Computational notebook: an antibody Fv against thioredoxin

The target is thioredoxin from Agaricineae.

Target sequence: MPINTINSSEEFKRIINSGKPVVIDFFAAWCNNCRITYPFFEEFSKDAPGVDFWKLDIDDHPDVSKEIDIKSLPTFIFFRSGAKVGEVLGADPAGLHGLIQTAKKATA

Starting antibody Fv, VH and VL: VH: QVHLQQSGAELLRPGTSVKMSCKASGYTFTDYIIGWTKQRPGHGLEWIGDIIPENGKTNYNEKFKGKATLTADKSSSTAYMQFSSLTSEDSAIYYCARGVGKSRIVRSMKYWGQGTSVTVSS VL: DIILTQDELSNPVTSGESVSISCRSSKSLYDSQLGNVLNWFLQRPGQSPQLLIYLASILASGVSDRFSGSGSGTDFTLEISRVKAEDVGVYYCQQIKEFPLTFGGGTKLEIK

This is the structural model for those sequences.
Amino acid sequence: MPINTINSSEEFKRIINSGKPVVIDFFAAWCNNCRITYPFFEEFSKDAPGVDFWKLDIDDHPDVSKEIDIKSLPTFIFFRSGAKVGEVLGADPAGLHGLIQTAKKATA
Amino acid sequence: QVHLQQSGAELLRPGTSVKMSCKASGYTFTDYIIGWTKQRPGHGLEWIGDIIPENGKTNYNEKFKGKATLTADKSSSTAYMQFSSLTSEDSAIYYCARGVGKSRIVRSMKYWGQGTSVTVSS
Amino acid sequence: DIILTQDELSNPVTSGESVSISCRSSKSLYDSQLGNVLNWFLQRPGQSPQLLIYLASILASGVSDRFSGSGSGTDFTLEISRVKAEDVGVYYCQQIKEFPLTFGGGTKLEIK
């Protein structure tokens, strides 16, 4: 399943309030750790049906980045019903796996 | 279904060359690293090298530089390994394998071919 | 080259028991971007290697959760709970921290 990019603040708010577990990759094009980590995000998403996976370029959406208070990249956040449930900061594939497994269990 | 089909067993004489193949199916060939591993009876597993099929970039175990040549043909989704100047120490099973994900850095190989047996007779 | 040392299991294991397999590295396998870059494989008799665990603790997709990996730096463990007949084979650790990539010598698991 391809991971889609969030294209607006309105879309961001709709996605995190959809009622499904959502994991979002907050990234930037210049971010090397983002490039290193993204293949893991994509691979782990294949084993988590029922979880919505999205990515957001913080340079395209500085208002969202400021609202969520993104301090480092990549940042992965698990949202449920509009609230942050957990996060992984920086390049941490094992931590990201754990976050996604937690989101996967929330669909049960 | 990710599948790697390797070429058949080879019986060869010392000093000759062999080129074995690894045909990939069930995925986008150019998106993943292909690695090659040697297994001799009683000697465990030994990494030979890997190749990025998209651009042909290779990394070799220094032990096999000049001995092994890794190539990939995008049009047929096939990776190749050629060994030159065969000796009895080259008698082994040779595996190709695909990376677990699209990382060009993490060389964790999830999908393995069935192996190609090479026997070099004295 | 990084040398990986695996201990032998002293006796065949009883079906249903748990077993731990160790792997020790001559150098730290910690990477600041990837964590501990160690893989675990099972090779069943007559078969190709199967990836069980990668990056020390990530269970490969489709692998039973009876397998788990732990450890950091130079000391790593593969745990197998409720051992089954299908688990028979040789277990290899592999480091991918630096070239050349190297494997441990293997640990044979047998069931009595």

Every structure here is a computed model, and every verdict on binding is a prediction drawn from a score of that modelled interface, not a measurement. Residues are numbered sequentially along each chain as shown.

1. The first variant carried one substitution, I105V, in CDR-H3 of VH. By the score it was level with the starting design, so the starting design remained the working design. I105 had packed against the target's I36, and V105 made no steady contact with the target. Valine is also greasy but one carbon shorter, which may be why it no longer reached. Since the predicted ranking hardly moved, the contact with I36 seems to have contributed little.

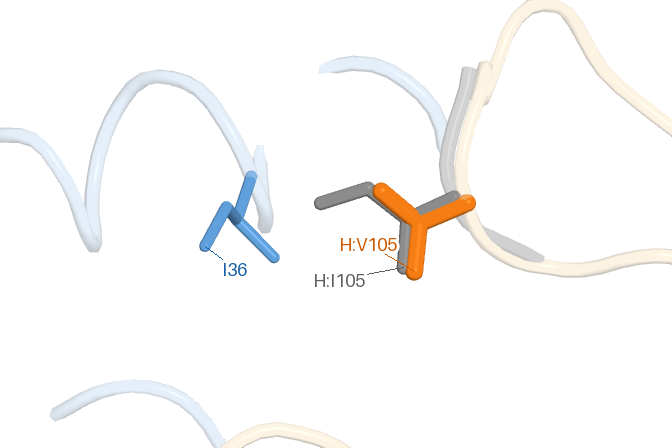
Close-up of VH I105V with the target's I36; the old side chain is gray, the new one orange and the target's residue blue. Here and below, any dashes link polar atoms that lie close in one sampled model; some don't hold up in repeat predictions, and the text doesn't count them.

2. Next came A60V in CDR-L2 of VL, again on the starting design. This variant was superior by the score and became the working design, so V60 was carried forward. Neither A60 nor V60 held a steady contact with the target. The change appeared next door, where VL S61 gained a hydrogen bond to the target's D47. The larger valine may have settled the loop in a way that favored this bond, but the contacts do not show how.

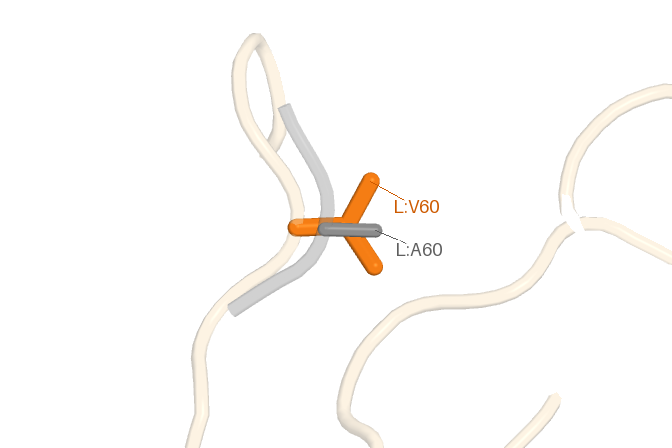
Close-up of VL A60V; no target residue is close enough to be drawn.

3. The substitution L55Q, also in CDR-L2 of VL, was tested on the design with V60. It was predicted to be strongly damaging, and L55 was kept. L55 had packed on the target's F40 and P93, whereas Q55 kept only F40. Some contacts appeared elsewhere: VH K102 packed on E42, VH S103 on P39 and VL Y54 on F40. They did not make up for the change in the prediction. A likely reason is that glutamine's polar amide is a poor match for a surface made of a phenylalanine and a proline.

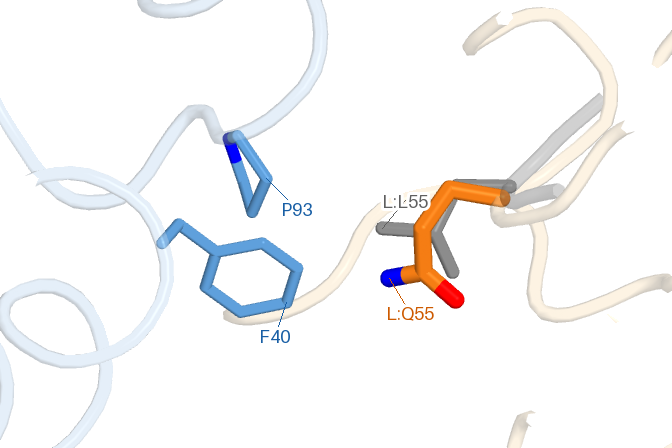
Close-up of VL L55Q with the target's F40 and P93.

4. Y32L altered CDR-H1 of VH. The model made this variant far less likely to bind, and Y32 stayed in the working design. The tyrosine had only grazed the target's K46, and L32 had no steady contact at all. Leucine lacks the hydroxyl that lets tyrosine interact with a charged lysine, which may account for part of the loss. So large a predicted drop from so light a contact is not fully explained.

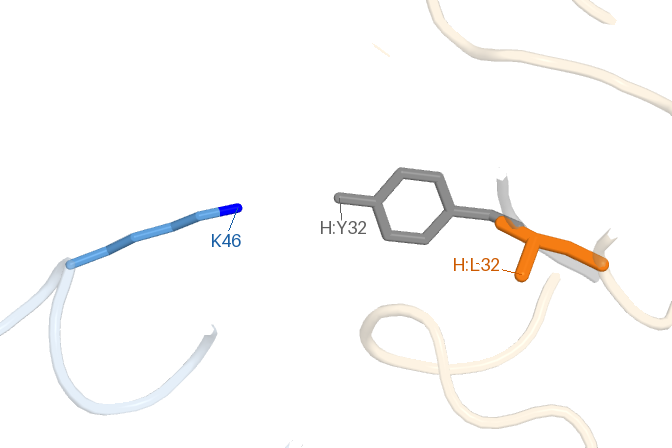
Close-up of VH Y32L with the target's K46.

5. Two substitutions were made together here: I105D in CDR-H3 of VH and D31N in CDR-L1 of VL. The pair brought a predicted gain, and both were carried forward. I105 had packed on the target's I36; D105 sat lightly against R35 and I36. Its negative charge near the positive R35 is a plausible source of benefit. VL position 31 had no steady contact before or after. Around them, VH K102 now packed on E42, and VH S103 on P39 and F40. As the two changes were not tested apart, neither can be given the credit.

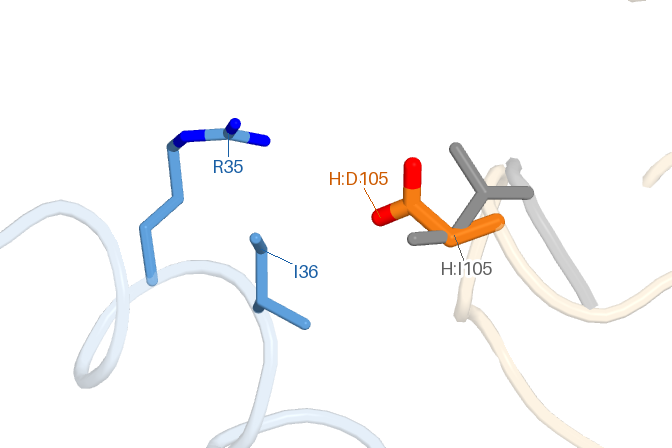
Close-up of VH I105D with the target's R35 and I36.

6. I58Y was placed in CDR-L2 of VL. The calculation strongly disfavored it, and the working design kept I58. The isoleucine had packed on four target residues, F44, P93, A94 and H97, a largely nonpolar patch. For Y58 the model gave no pose that could be trusted, so its new contacts cannot be described. Tyrosine brings a polar hydroxyl as well as extra bulk, and either might suit this patch poorly.

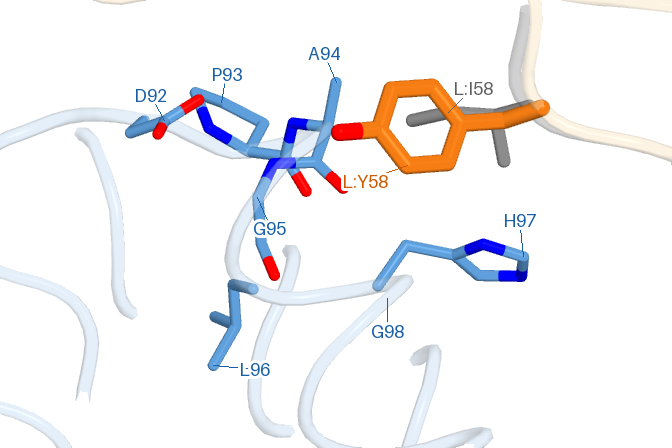
Close-up of VL I58Y, with the variant laid onto the earlier design's pose and the target's D92, P93, A94, G95, L96, H97 and G98 drawn.

7. This variant combined two neighboring VL substitutions, Y54N in the framework and L55M in CDR-L2. It was far inferior by the score, and neither change was kept. In the working design Y54 lightly touched the target's F40 and F44, while L55 packed on F40 and P93. Again the variant had no reliable modelled pose, so the fate of those contacts is unknown. Replacing an aromatic ring with a small polar amide could weaken a greasy contact, but the two substitutions cannot be separated.

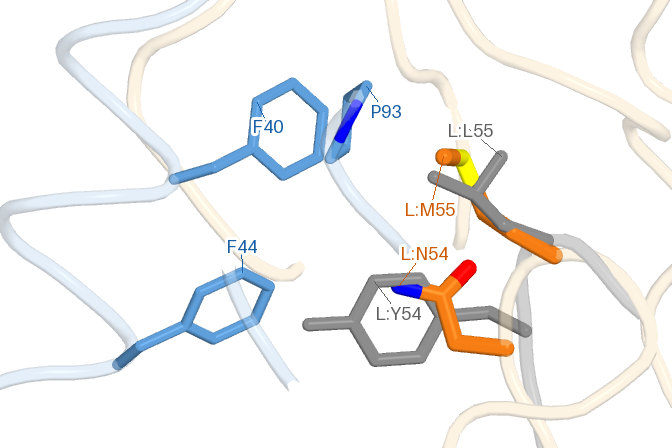
Close-up of VL Y54N and L55M, with the variant laid onto the earlier design's pose and the target's F40, F44 and P93 drawn.

8. In CDR-L1 of VL, Q33H replaced one polar side chain with another. The variant was predicted to be badly damaging, and Q33 was retained. Q33 had a hydrogen bond to the target's N33, and H33 had one too. The listed contacts therefore do not explain the verdict. Histidine's ring differs from glutamine's flexible chain in shape, so the fit around the bond may matter, but that is only a guess.

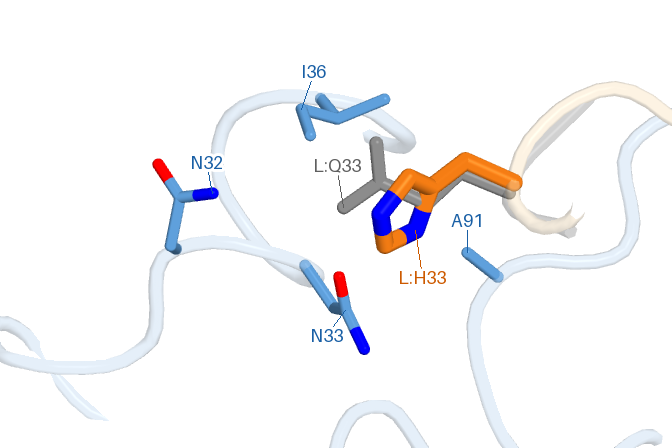
Close-up of VL Q33H with the target's N32, N33, I36 and A91.

9. Two substitutions were paired, Y32F in CDR-H1 of VH and L59Q in CDR-L2 of VL. Together they gave a predicted loss, plain but not among the largest, and the working design was unchanged. By this stage Y32 was modelled with a hydrogen bond to the target's K46; F32 had no steady contact. At the other site, L59 and Q59 alike only brushed H97. VH K102 also stopped packing on E42. Phenylalanine is tyrosine without the hydroxyl, so the lost bond is a reasonable suspect, though L59Q may have contributed.

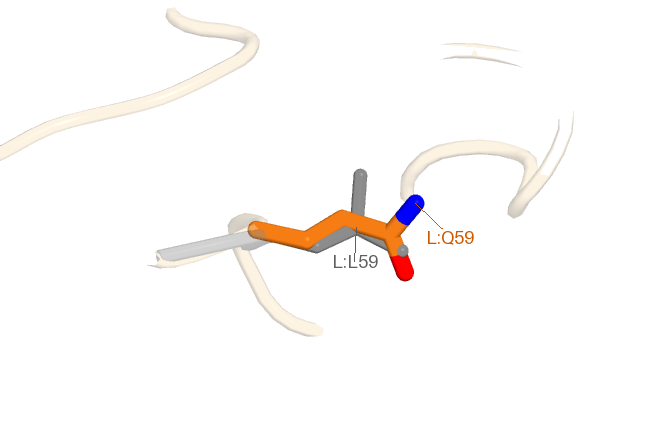
Close-up of VL L59Q; no target residue is close enough to be drawn.

10. K102I in CDR-H3 of VH was combined with S61Y in CDR-L2 of VL. The pair was strongly disfavored by the calculation, and K102 and S61 both stayed. K102 had packed on the target's E42 and formed a salt bridge with it. I102 turned to P39, F40 and E43 instead, and has no charge with which to answer the acid. On the light chain, S61 had both packed on D47 and hydrogen-bonded to it; Y61 kept only the packing. VH S103 also lost P39 and F40. Losing the charge pair probably hurt, but the shares of the two substitutions are unknown.

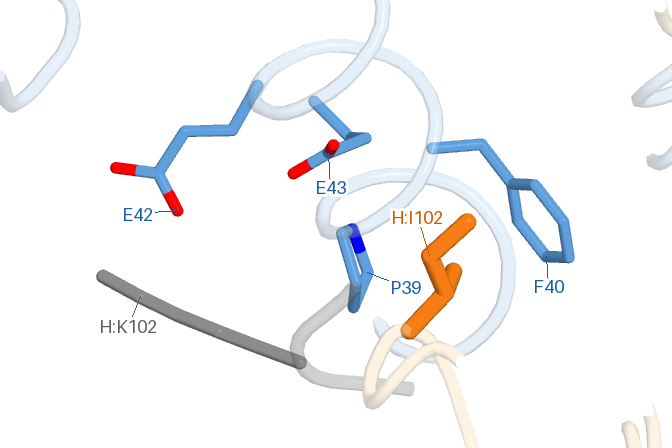
Close-up of VH K102I with the target's P39, F40, E42 and E43.

11. I58H returned to CDR-L2 of VL. The model rated it far less likely to bind, and I58 was kept once more. The contacts at stake were those of the isoleucine with the target's F44, P93, A94 and H97. H58, like Y58, had no trustworthy modelled pose, so no replacement contacts can be named. Histidine is polar, which may not suit a place where a purely hydrocarbon side chain had been packing.

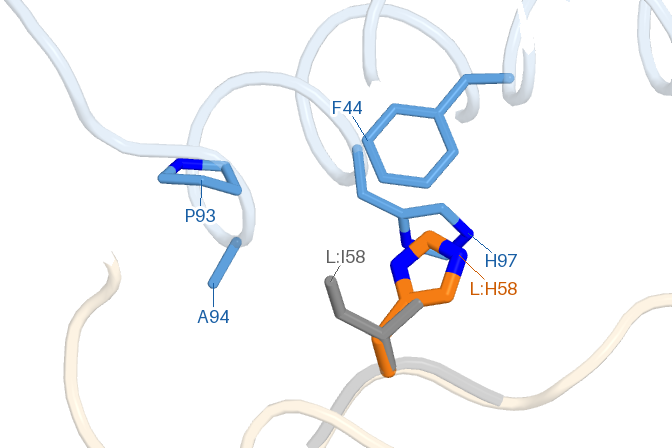
Close-up of VL I58H, with the variant laid onto the earlier design's pose and the target's F44, P93, A94 and H97 drawn.

12. I58T tried a smaller side chain at the same VL position. This too was predicted to be severely damaging, leaving the working design as it was. T58 still packed on the target's F44 and H97 but lost P93 and A94. The modelled pose also shifted, so the comparison covers more than one side chain. Threonine swaps part of isoleucine's greasy surface for a hydroxyl. That fits the results for tyrosine and histidine, which also put a polar group here.

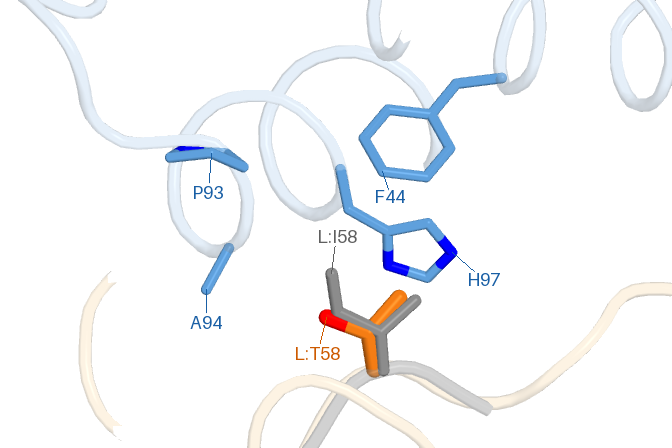
Close-up of VL I58T with the target's F44, P93, A94 and H97.

13. G101K placed a long, positively charged side chain in CDR-H3 of VH. By the score the variant was far inferior, and G101 remained. Glycine had only skimmed the target's E43, while K101 packed on both F40 and E43. Yet neighboring K102 lost its packing and its salt bridge with E42, and S103 lost P39. A second positive charge beside K102 may have disturbed that arrangement; the new contacts did not offset it in the prediction.

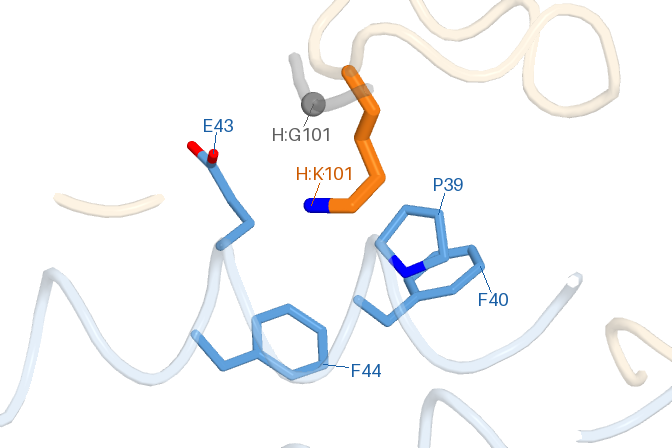
Close-up of VH G101K with the target's P39, F40, E43 and F44.

14. L34I, in CDR-L1 of VL, exchanged two side chains of the same composition. The outcome was a predicted loss of plain size, and L34 was kept. L34 had packed on the target's F40; I34 left it and just touched P93. Leucine and isoleucine are equally nonpolar, so the difference probably lies in shape, with the branch at a different point along the chain.

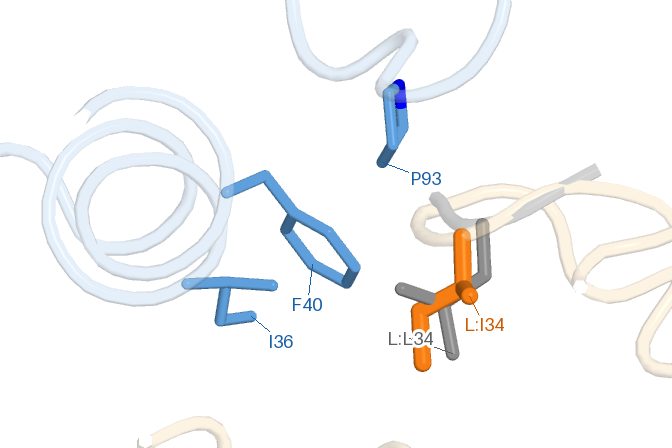
Close-up of VL L34I with the target's I36, F40 and P93.

15. Y32W put a larger aromatic residue in CDR-H1 of VH. It was heavily disfavored by the calculation, and Y32 stayed in place. The hydrogen bond from Y32 to the target's K46 disappeared, and W32 found no steady contact. In CDR-H3, K102 lost both its packing and its salt bridge with E42, and S103 lost P39. Tryptophan keeps an aromatic character but not tyrosine's hydroxyl, so aromaticity alone does not seem to be enough here.

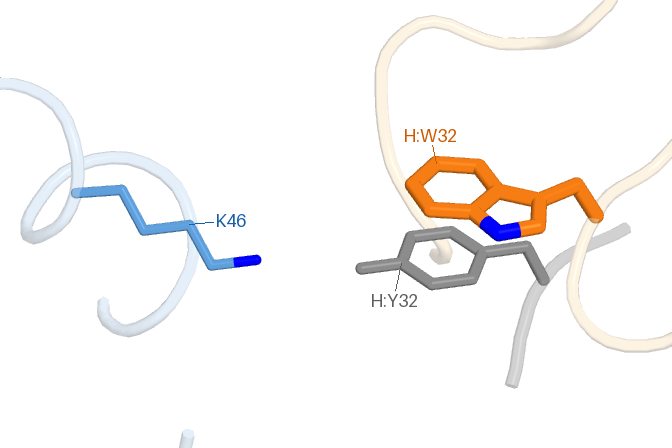
Close-up of VH Y32W with the target's K46.

16. Q33E brought a negative charge to CDR-L1 of VL. The variant was predicted to be far worse than the working design, which kept Q33. The hydrogen bond to the target's N33 was lost, and E33 packed on I36 instead. A charged carboxylate is a poor partner for a nonpolar isoleucine, which may be part of the reason. H33 had kept the bond and still fared badly, so the bond cannot be the whole story.

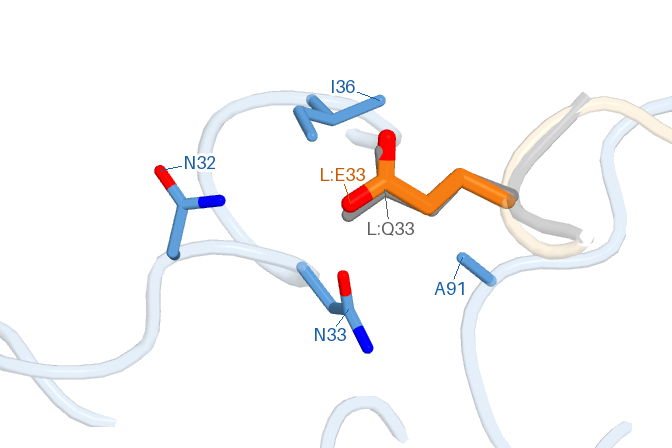
Close-up of VL Q33E with the target's N32, N33, I36 and A91.

17. G101N gave the same CDR-H3 position of VH a medium-sized, uncharged polar side chain. It was predicted to be advantageous, and N101 joined the working design. Where G101 had only skimmed the target's E43, N101 packed on both P39 and E43. VH S103 gave up F40, but K102 kept its contacts with E42. Asparagine adds contact surface without adding charge, which may be why it fared better than lysine here.

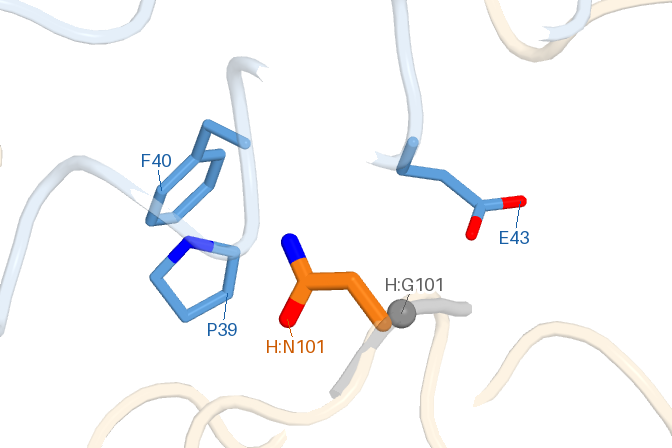
Close-up of VH G101N with the target's P39, F40 and E43.

The best design by prediction carries four changes from the start: G101N and I105D in VH, and D31N and A60V in VL.

Final antibody Fv, VH and VL: VH: QVHLQQSGAELLRPGTSVKMSCKASGYTFTDYIIGWTKQRPGHGLEWIGDIIPENGKTNYNEKFKGKATLTADKSSSTAYMQFSSLTSEDSAIYYCARGVNKSRDVRSMKYWGQGTSVTVSS VL: DIILTQDELSNPVTSGESVSISCRSSKSLYNSQLGNVLNWFLQRPGQSPQLLIYLASILVSGVSDRFSGSGSGTDFTLEISRVKAEDVGVYYCQQIKEFPLTFGGGTKLEIK

It ranked far better than the starting design, and its interface was modelled with confidence. D105 now forms a salt bridge with the target's R35, alongside the one between K102 and E42.

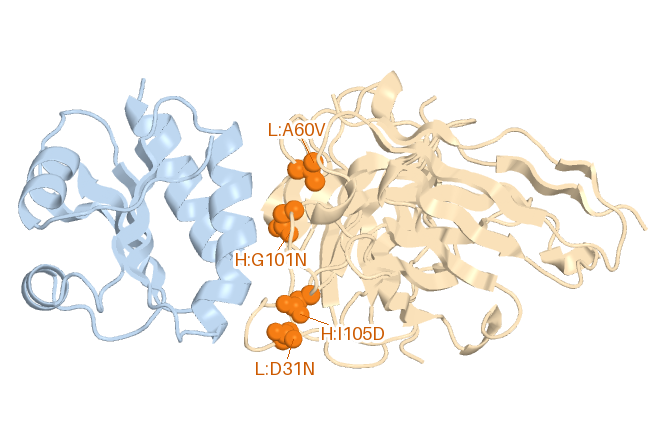
The whole final complex, with the target pale blue, the binder pale orange, and the side chains that differ from the start shown as orange spheres.

What the predictions favor against this target is a greasy center with matched charges around it. The target's F40 and P93 call for nonpolar side chains of the right shape. In VL, L34 and L55 fill that role, and isoleucine at 34 and glutamine at 55 both scored worse. Methionine at 55 was tried only together with Y54N, so it remains unjudged. VL I58 covers F44, P93, A94 and H97, and tyrosine, histidine and threonine there were all strongly disfavored. Polar groups are best avoided at that position; other purely nonpolar residues were not tried.

The charged residues of the target favor opposite charges. VH K102 pairs with E42, and designs that lost this pairing scored far worse, though other changes always came with the loss. VH D105 suits R35, with the caution that it arrived together with D31N. At VH 101, a medium, neutral asparagine was favored and a lysine beside K102 was not.

Two polar positions tolerated little. VH Y32, near K46, was better left as tyrosine than changed to leucine or tryptophan, and phenylalanine also did worse when paired with L59Q. VL Q33, beside N33, was favored over histidine and glutamate for reasons the contacts only partly reveal. VL S61 is worth keeping for its hydrogen bond to D47, although its only replacement was tested alongside K102I. Finally, A60V suggests that a residue with no steady contact of its own can still improve the prediction.